# Reading a minibinder interface on NapF

A proline, flanked by a cysteine and an asparagine, sits in a loop of the ferredoxin-type protein NapF from Gammaproteobacteria. It marks the site addressed here by a 66-residue minibinder with two helices.

Target sequence: MQKRDNNNTRRQFFRSLGGQGPIRRPPWTGDDFTERCVRCSACIDACPEQVLFHGGGGYPEIRFEHEGCSLCRACVDACEEPVFDTRRTAFPWRARIEAHCLALADIHCQSCQDACEWRAIVFSPQLGRPPRPRLNLDACTGCGACQTQCPNNAITMTSEETAHAE

Starting binder: NYYERSLRKFGKFLKNYGNAMYQAYRKGDYELLEKVAEFFIRFGEYFIRRIERDRREYIRELRRRQ

Computed backbone of the complex, before any changes:
Amino acid sequence: MQKRDNNNTRRQFFRSLGGQGPIRRPPWTGDDFTERCVRCSACIDACPEQVLFHGGGGYPEIRFEHEGCSLCRACVDACEEPVFDTRRTAFPWRARIEAHCLALADIHCQSCQDACEWRAIVFSPQLGRPPRPRLNLDACTGCGACQTQCPNNAITMTSEETAHAE
Amino acid sequence: NYYERSLRKFGKFLKNYGNAMYQAYRKGDYELLEKVAEFFIRFGEYFIRRIERDRREYIRELRRRQ
């Protein structure tokens, strides 16, 4: 799907073709991010979890390689431009647990529950089987921590509009 | 403090590693066993670096208070 934003539209288009996924921005930002951000890197330098990176065109992106976002607001405090609005939800996406999850294949694993600081992932006991995860989308912040600690790459971040979890 | 947080997370990580590896071994799923082991090796390397960073910062904070 092609965006009208000059900087994001071309990159989003190529990512869609290559299966790279959408461009992800820092928390509490909107669709006008590239109009407001002056690419000063203050938010990147301030992030204690080091989840903010220089993206295409020099605009910050968020990536969950090793850590999730702690929602600490350091990026907001560092930014001197009207880029962040903490009245909105932090992220437009939520976690989704895919079918190849180890626990859903009857291999005991609770890594995502252990990583989640919001108690959005709970493992329910099962008769004769390992516990299975249940995701509470209302509690999920989209912080990405659970994704980073999944040993089978079974957790994705999907938009709220396309989230199908119970 | 970040050092305590990182230590606790590493402990839980190791527990999950042991459980997953043992059960994959018991099922005889060697492709899964290899995949899970590769993940824990990569993430363990990251965790060691993060814990060392957090330890140095913690010690620096203690010294500033003296």

All structures and binding effects below come from computation, and none has been measured.

In the starting model, binder helix 2 lies across target Pro151 and extends toward target Glu49 and Glu67. Helix 1 runs past target Ile107, His108 and Asp114. Every mutation is in the binder, and each variant is built from and compared with the incumbent, the best design so far.

## 1. Phe39 to Tyr, Tyr46 to Gln

Q: If we make these mutations, do we lose predicted affinity?

A: Yes, it falls, and the start remains the incumbent. Binder Phe39 rests on target Gln149, Cys150 and Pro151, while binder Tyr46 lies against target His66 and Glu67. The variant cannot be placed reliably, so its contacts are unknown, and neither mutation can be singled out.

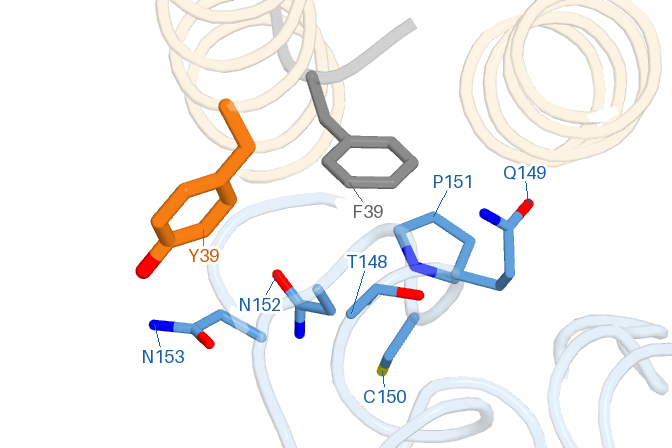
Phe39 to Tyr near target Gln149, Cys150 and Pro151, with the old side chain gray, the new one orange and target residues blue. Dashes in these pictures mark polar contacts in a single prediction; the text goes by what most predictions agree on, which may be fewer bonds.

## 2. Val36 to Lys

Q: Is predicted binding increased, decreased or unchanged?

A: Decreased, by a wide margin. The valine only grazes target Leu102 and Pro151, and the lysine variant has no dependable pose. A long, charged side chain probably fits poorly beside these nonpolar residues. Valine stays.

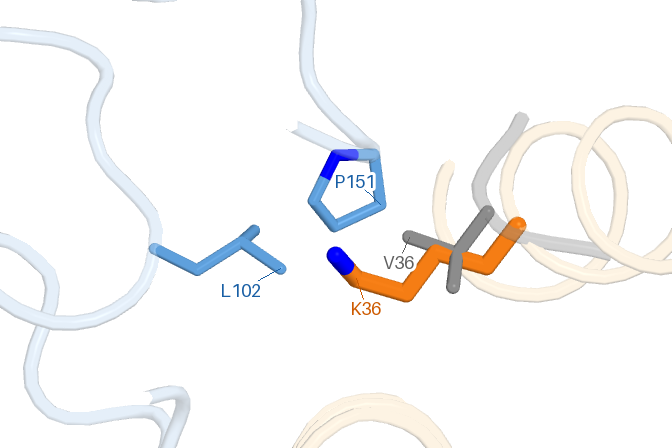
Val36 to Lys beside target Leu102 and Pro151, with the variant laid onto the earlier design's pose.

## 3. Gln23 to Asp

Q: Would swapping the incumbent for this variant improve predicted binding?

A: Yes, greatly, and it becomes the incumbent. Aspartate keeps glutamine's contacts with target Ile107 and His108, including a hydrogen bond to the histidine's backbone, and adds a bond to its ring. Binder Asn16 and Ala20 also gain bonds to the target backbone, suggesting that the shorter side chain lets helix 1 settle more snugly.

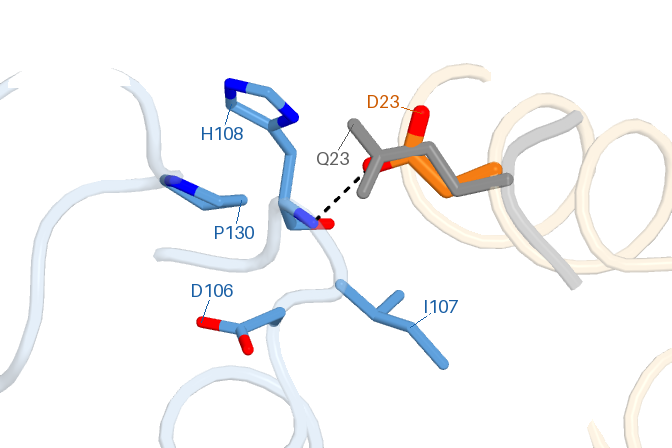
Gln23 to Asp with target Asp106, Ile107 and His108.

## 4. Arg50 to Leu

Q: Does this mutation cost affinity in the model?

A: Yes, modelled affinity falls sharply, so arginine stays. It forms salt bridges with target Glu49 and Glu67, whereas leucine finds no lasting partner. Binder Phe43 and Arg53 lose contacts too. Positive charge appears to anchor this end of helix 2 to the acidic patch.

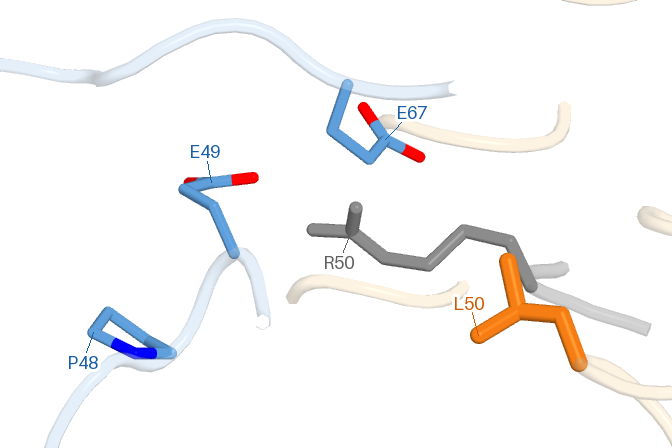
Arg50 to Leu with target Pro48, Glu49 and Glu67.

## 5. Asp23 to Gly, Lys35 to Ala

Q: How would you classify the effect on computed binding?

A: Essentially unchanged, and the incumbent stands. Glycine gives up the hydrogen bonds to target His108, and alanine loses the bond to target Asn152. Unless the mutations offset each other, the earlier gain at binder position 23 may owe more to removing glutamine than to aspartate's added bond.

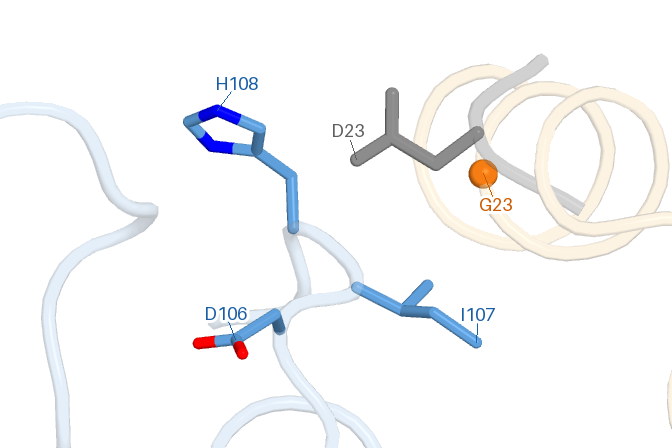
Asp23 to Gly beside target Asp106, Ile107 and His108.

## 6. Phe39 to Lys, Phe43 to Tyr

Q: Would this pair give us a better predicted binder?

A: Yes, an improvement, and both mutations carry forward. Lysine still touches target Pro151 and adds hydrogen bonds to target Asn153 and the backbone of Thr148 and Cys150. Tyrosine preserves the ring's packing while bonding to target Thr148 and the His66 backbone. This surface seems to reward polar partners, though the credit cannot be divided.

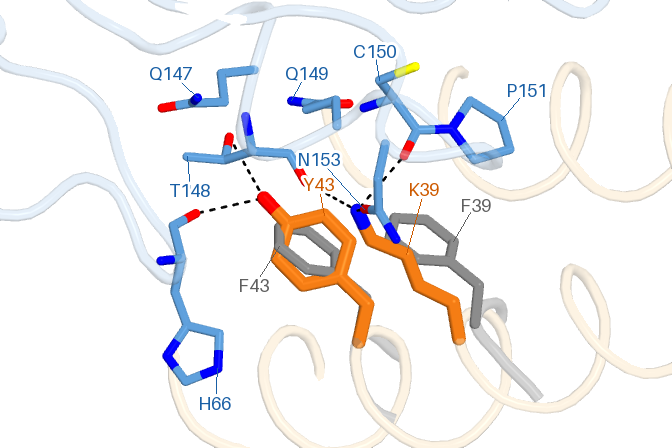
Phe39 to Lys and Phe43 to Tyr with target His66, Thr148, Cys150 and Asn153.

## 7. Tyr46 to Leu

Q: If we put leucine here, is affinity expected to drop?

A: Yes, predicted affinity drops, and tyrosine is retained. Leucine still meets target His66 but loses the packing and hydrogen bond with target Glu67. The bonds of neighboring binder Tyr43 rearrange as well. Tyrosine's reach and hydroxyl probably supply something that a simple hydrophobic group cannot.

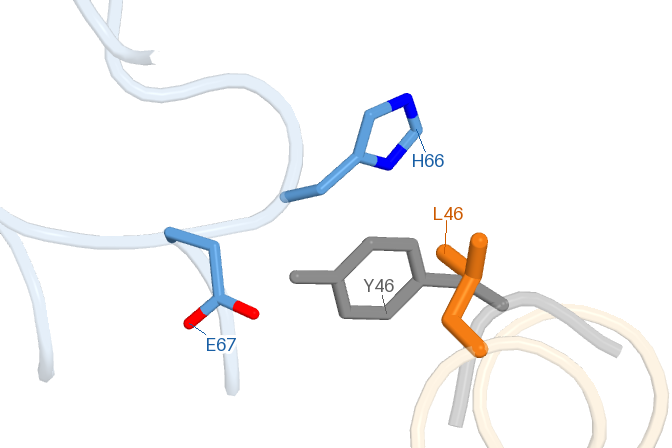
Tyr46 to Leu next to target His66 and Glu67.

## 8. Lys9 to Tyr, Tyr17 to Val, Lys35 to Thr

Q: Does modelled binding rise, fall or hold?

A: It falls steeply, and the incumbent stays. Binder position 9 trades a salt bridge with target Glu67 for a hydrogen bond to target Glu117. Valine loses tyrosine's bond to the target Gln149 backbone and scarcely reaches Pro151, while threonine drops the bond to target Asn152. Variant 5 tolerates losing that last bond, so positions 9 and 17 are the likelier causes.

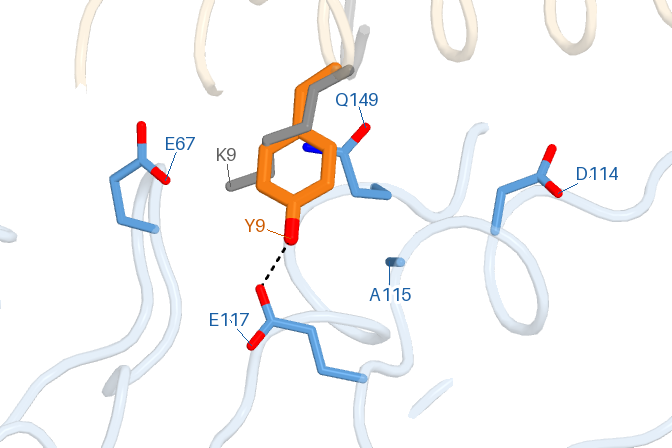
Lys9 to Tyr among target Glu67, Asp114, Glu117 and Gln149.

## 9. Lys12 to Phe, Tyr43 to Glu, Phe47 to Gln

Q: Would adopting this variant improve computed binding?

A: Yes, and it takes over as incumbent. Phenylalanine leans on target Asp114, as the lysine does. Glutamate replaces tyrosine's contacts with hydrogen bonds to target His66 and Gln149, and glutamine bonds to that same Gln149, which the old ring only skims. Binder Lys15 also gains a salt bridge to target Asp114. The polar network may explain the gain, but no mutation is tested alone.

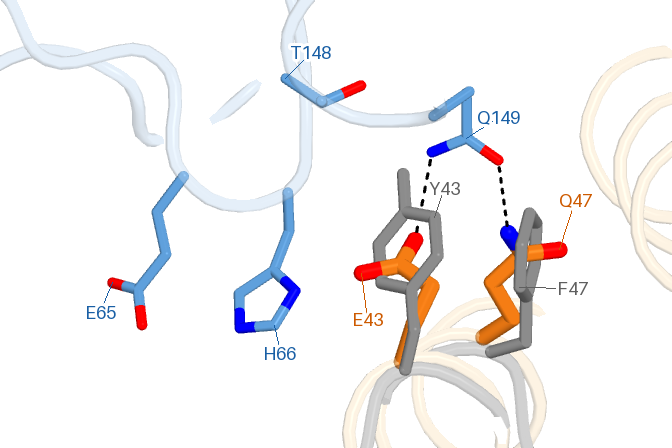
Tyr43 to Glu and Phe47 to Gln with target His66, Thr148 and Gln149.

## 10. Lys27 to His, Glu43 to Thr

Q: Do we give up predicted affinity with these mutations?

A: No, it is roughly kept, and the incumbent remains. Histidine makes only faint contact where lysine rests on target Ile107, and threonine loses the hydrogen bonds to target His66 and Gln149. The bonds of binder Glu43 thus look dispensable, a caution against crediting them for variant 9.

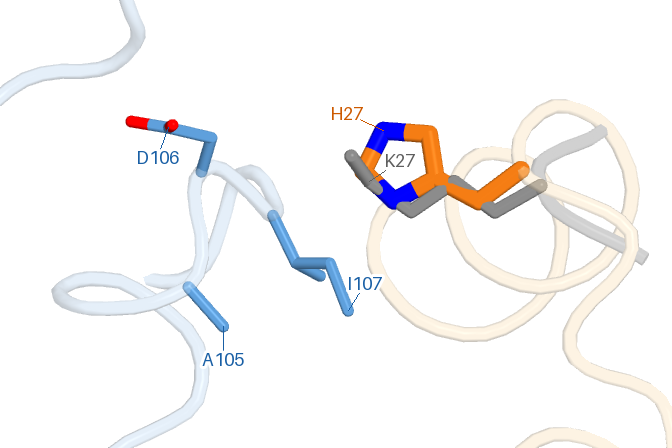
Lys27 to His near target Ala105, Asp106 and Ile107.

## 11. Phe12 to Trp, Ala20 to Gln, Arg50 to Tyr

Q: Is computed binding increased, decreased or unchanged?

A: Strongly decreased, so none is kept. Tryptophan maintains contact with target Asp114. Glutamine presses against target Leu102, Cys109 and Pro151 and bonds to Ser111, but nearby helix 1 contacts disappear, perhaps through crowding where alanine fits easily. Tyrosine exchanges arginine's salt bridges for a hydrogen bond to target Gln50. Given variant 4, that exchange could account for much of the decline.

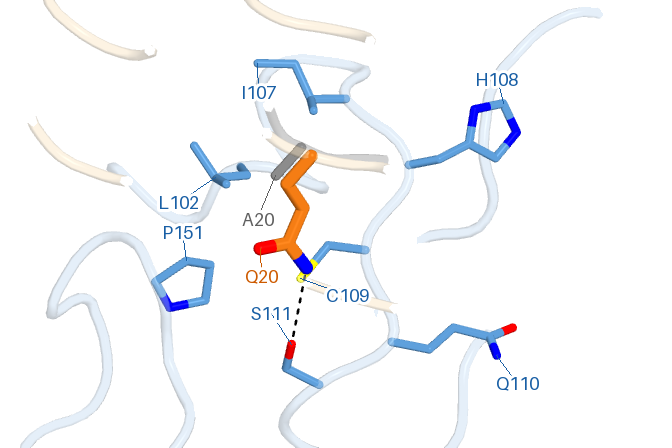
Ala20 to Gln among target Leu102, Cys109, Ser111 and Pro151.

## 12. Phe13 to Leu, Lys35 to Tyr

Q: Would switching to this variant improve predicted binding?

A: No, it is a lateral change and is not adopted. Either residue at binder position 13 merely brushes target Gln149. Tyrosine lies against target Asn152 and bonds to Asn153, replacing lysine's bond to Asn152. Binder position 35 again appears permissive.

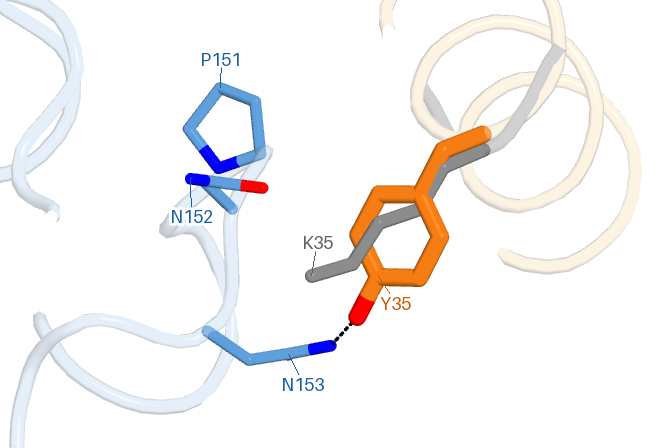
Lys35 to Tyr beside target Pro151, Asn152 and Asn153.

## 13. Ala20 to Glu

Q: If we make this mutation, do we lose modelled affinity?

A: Yes, a great deal, and alanine stays. Alanine sits lightly by target Leu102, Ile107 and His108. Glutamate pushes against target Leu102, Cys109 and Pro151, while binder Lys15, Asn16 and Asn19 lose contacts. As with glutamine, the bulk probably displaces helix 1, and burying a charge may add to the cost.

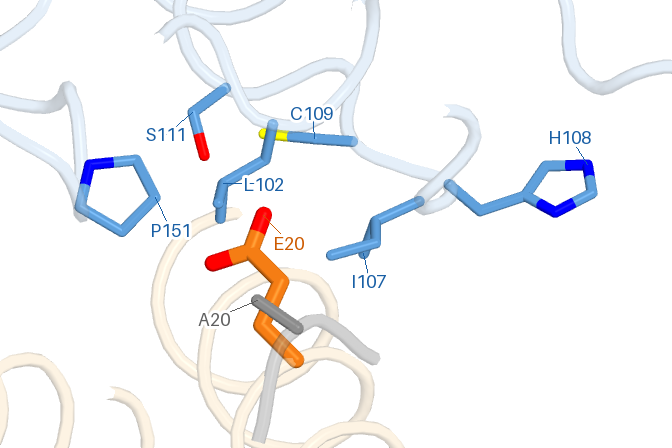
Ala20 to Glu with target Leu102, His108, Cys109 and Pro151.

## 14. Asn16 to Ile, Lys39 to Leu

Q: Is binding predicted to be stronger, weaker or the same?

A: Much weaker in the model, so the incumbent holds. Isoleucine touches target Ser111 and Pro151 but cannot reproduce asparagine's hydrogen bonds to target Asp114 and the Gln110 and Ser111 backbone. Leucine contacts target Asn152 and Asn153 without lysine's bonds. Both mutations plausibly leave polar groups unsatisfied, though their shares are unknown.

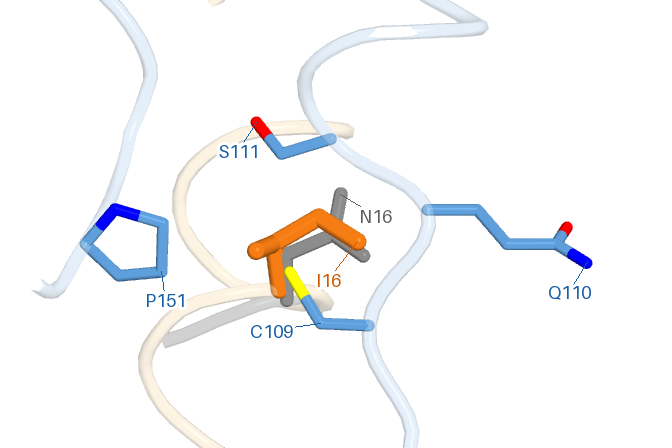
Asn16 to Ile near target Gln110, Ser111 and Pro151, with the old binder laid onto the new pose.

## 15. Ala24 to Leu, Glu34 to Arg, Glu52 to Lys

Q: Would replacing the incumbent with this variant improve modelled binding?

A: No, it is a sideways step, and nothing carries forward. Leucine reaches target Ile107, which alanine does not, while binder positions 34 and 52 have no stable target partner with either charge. Elsewhere, binder Ala20 gains a bond to the target backbone and binder Tyr17 loses its own. Added packing need not bring a net benefit.

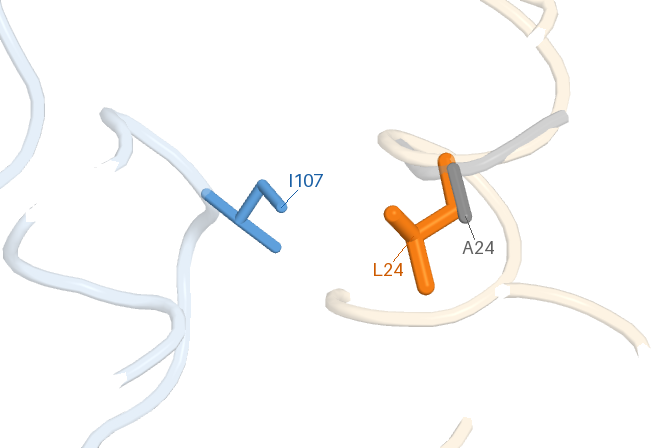
Ala24 to Leu next to target Ile107.

## 16. Arg53 to Asn

Q: Does this mutation lower computed affinity?

A: No, it stays about level, and the incumbent is retained. Arginine's hydrogen bond to target Gln50 disappears without replacement. Unlike the salt bridges of binder Arg50, this bond seems to contribute little, perhaps because water readily substitutes for it.

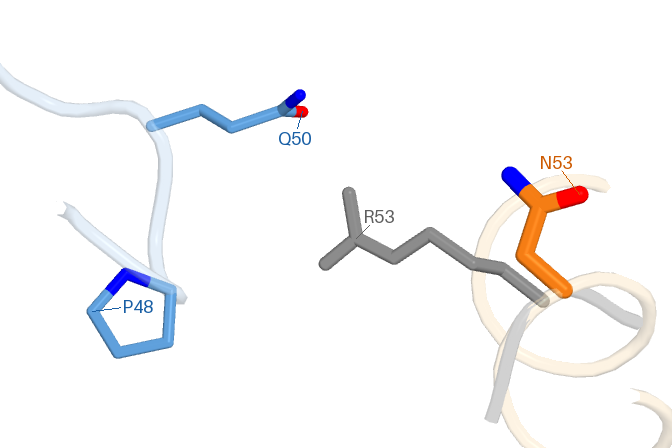
Arg53 to Asn beside target Pro48 and Gln50.

## 17. Asp23 to Val, Val36 to Arg, Tyr46 to Asn

Q: How would you classify the effect on predicted binding?

A: Greatly decreased, and the variant is set aside. In the incumbent, these positions engage target His108, Pro151 and Glu67, respectively. No trustworthy pose emerges to show what replaces those contacts. The result echoes variants 2 and 7 without isolating a cause.

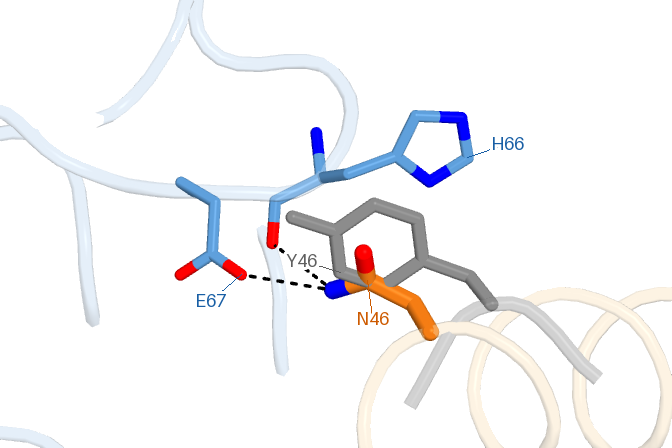
Tyr46 to Asn with target His66 and Glu67.

## The resulting design

Variant 9 is the best overall, with a confidently modelled interface and far better predicted binding than the start. It carries Lys12 to Phe, Gln23 to Asp, Phe39 to Lys, Phe43 to Glu and Phe47 to Gln.

Final binder: NYYERSLRKFGFFLKNYGNAMYDAYRKGDYELLEKVAEKFIREGEYQIRRIERDRREYIRELRRRQ

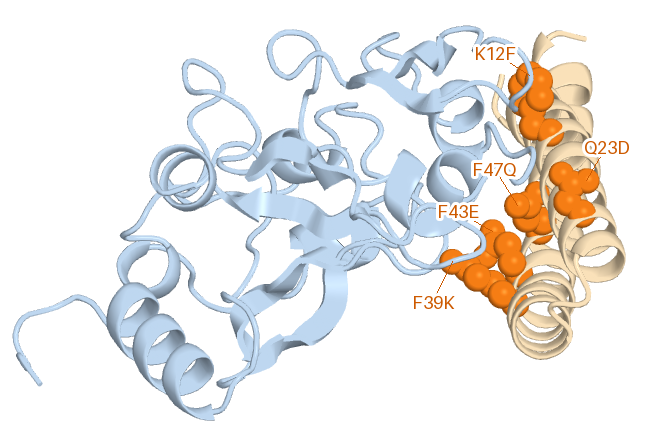
The whole final complex, with the target pale blue, the binder pale orange and side chains that differ from the start as orange spheres.

## What NapF wants from a binder

The predictions favor positive charge facing target Glu49 and Glu67, most clearly binder Arg50 and probably Lys9, with a tyrosine alongside at position 46. Near target Leu102 and Pro151, they favor compact nonpolar side chains, namely binder Ala20 and Val36. Beside target His108, aspartate at binder position 23 does far better than glutamine, although glycine may also serve.

Grouped mutations give less direct support for hydrogen bonding to the target backbone from binder Asn16, Tyr17 and Lys39, and for polar residues at positions 43 and 47. Binder positions 13, 24, 27, 34, 35, 52 and 53 appear to leave room for variation.

The predictions argue against long or charged side chains at binder positions 20 and 36, against removing the charge at 50, and against purely hydrophobic replacements for Tyr46 or for Asn16 and Lys39 together.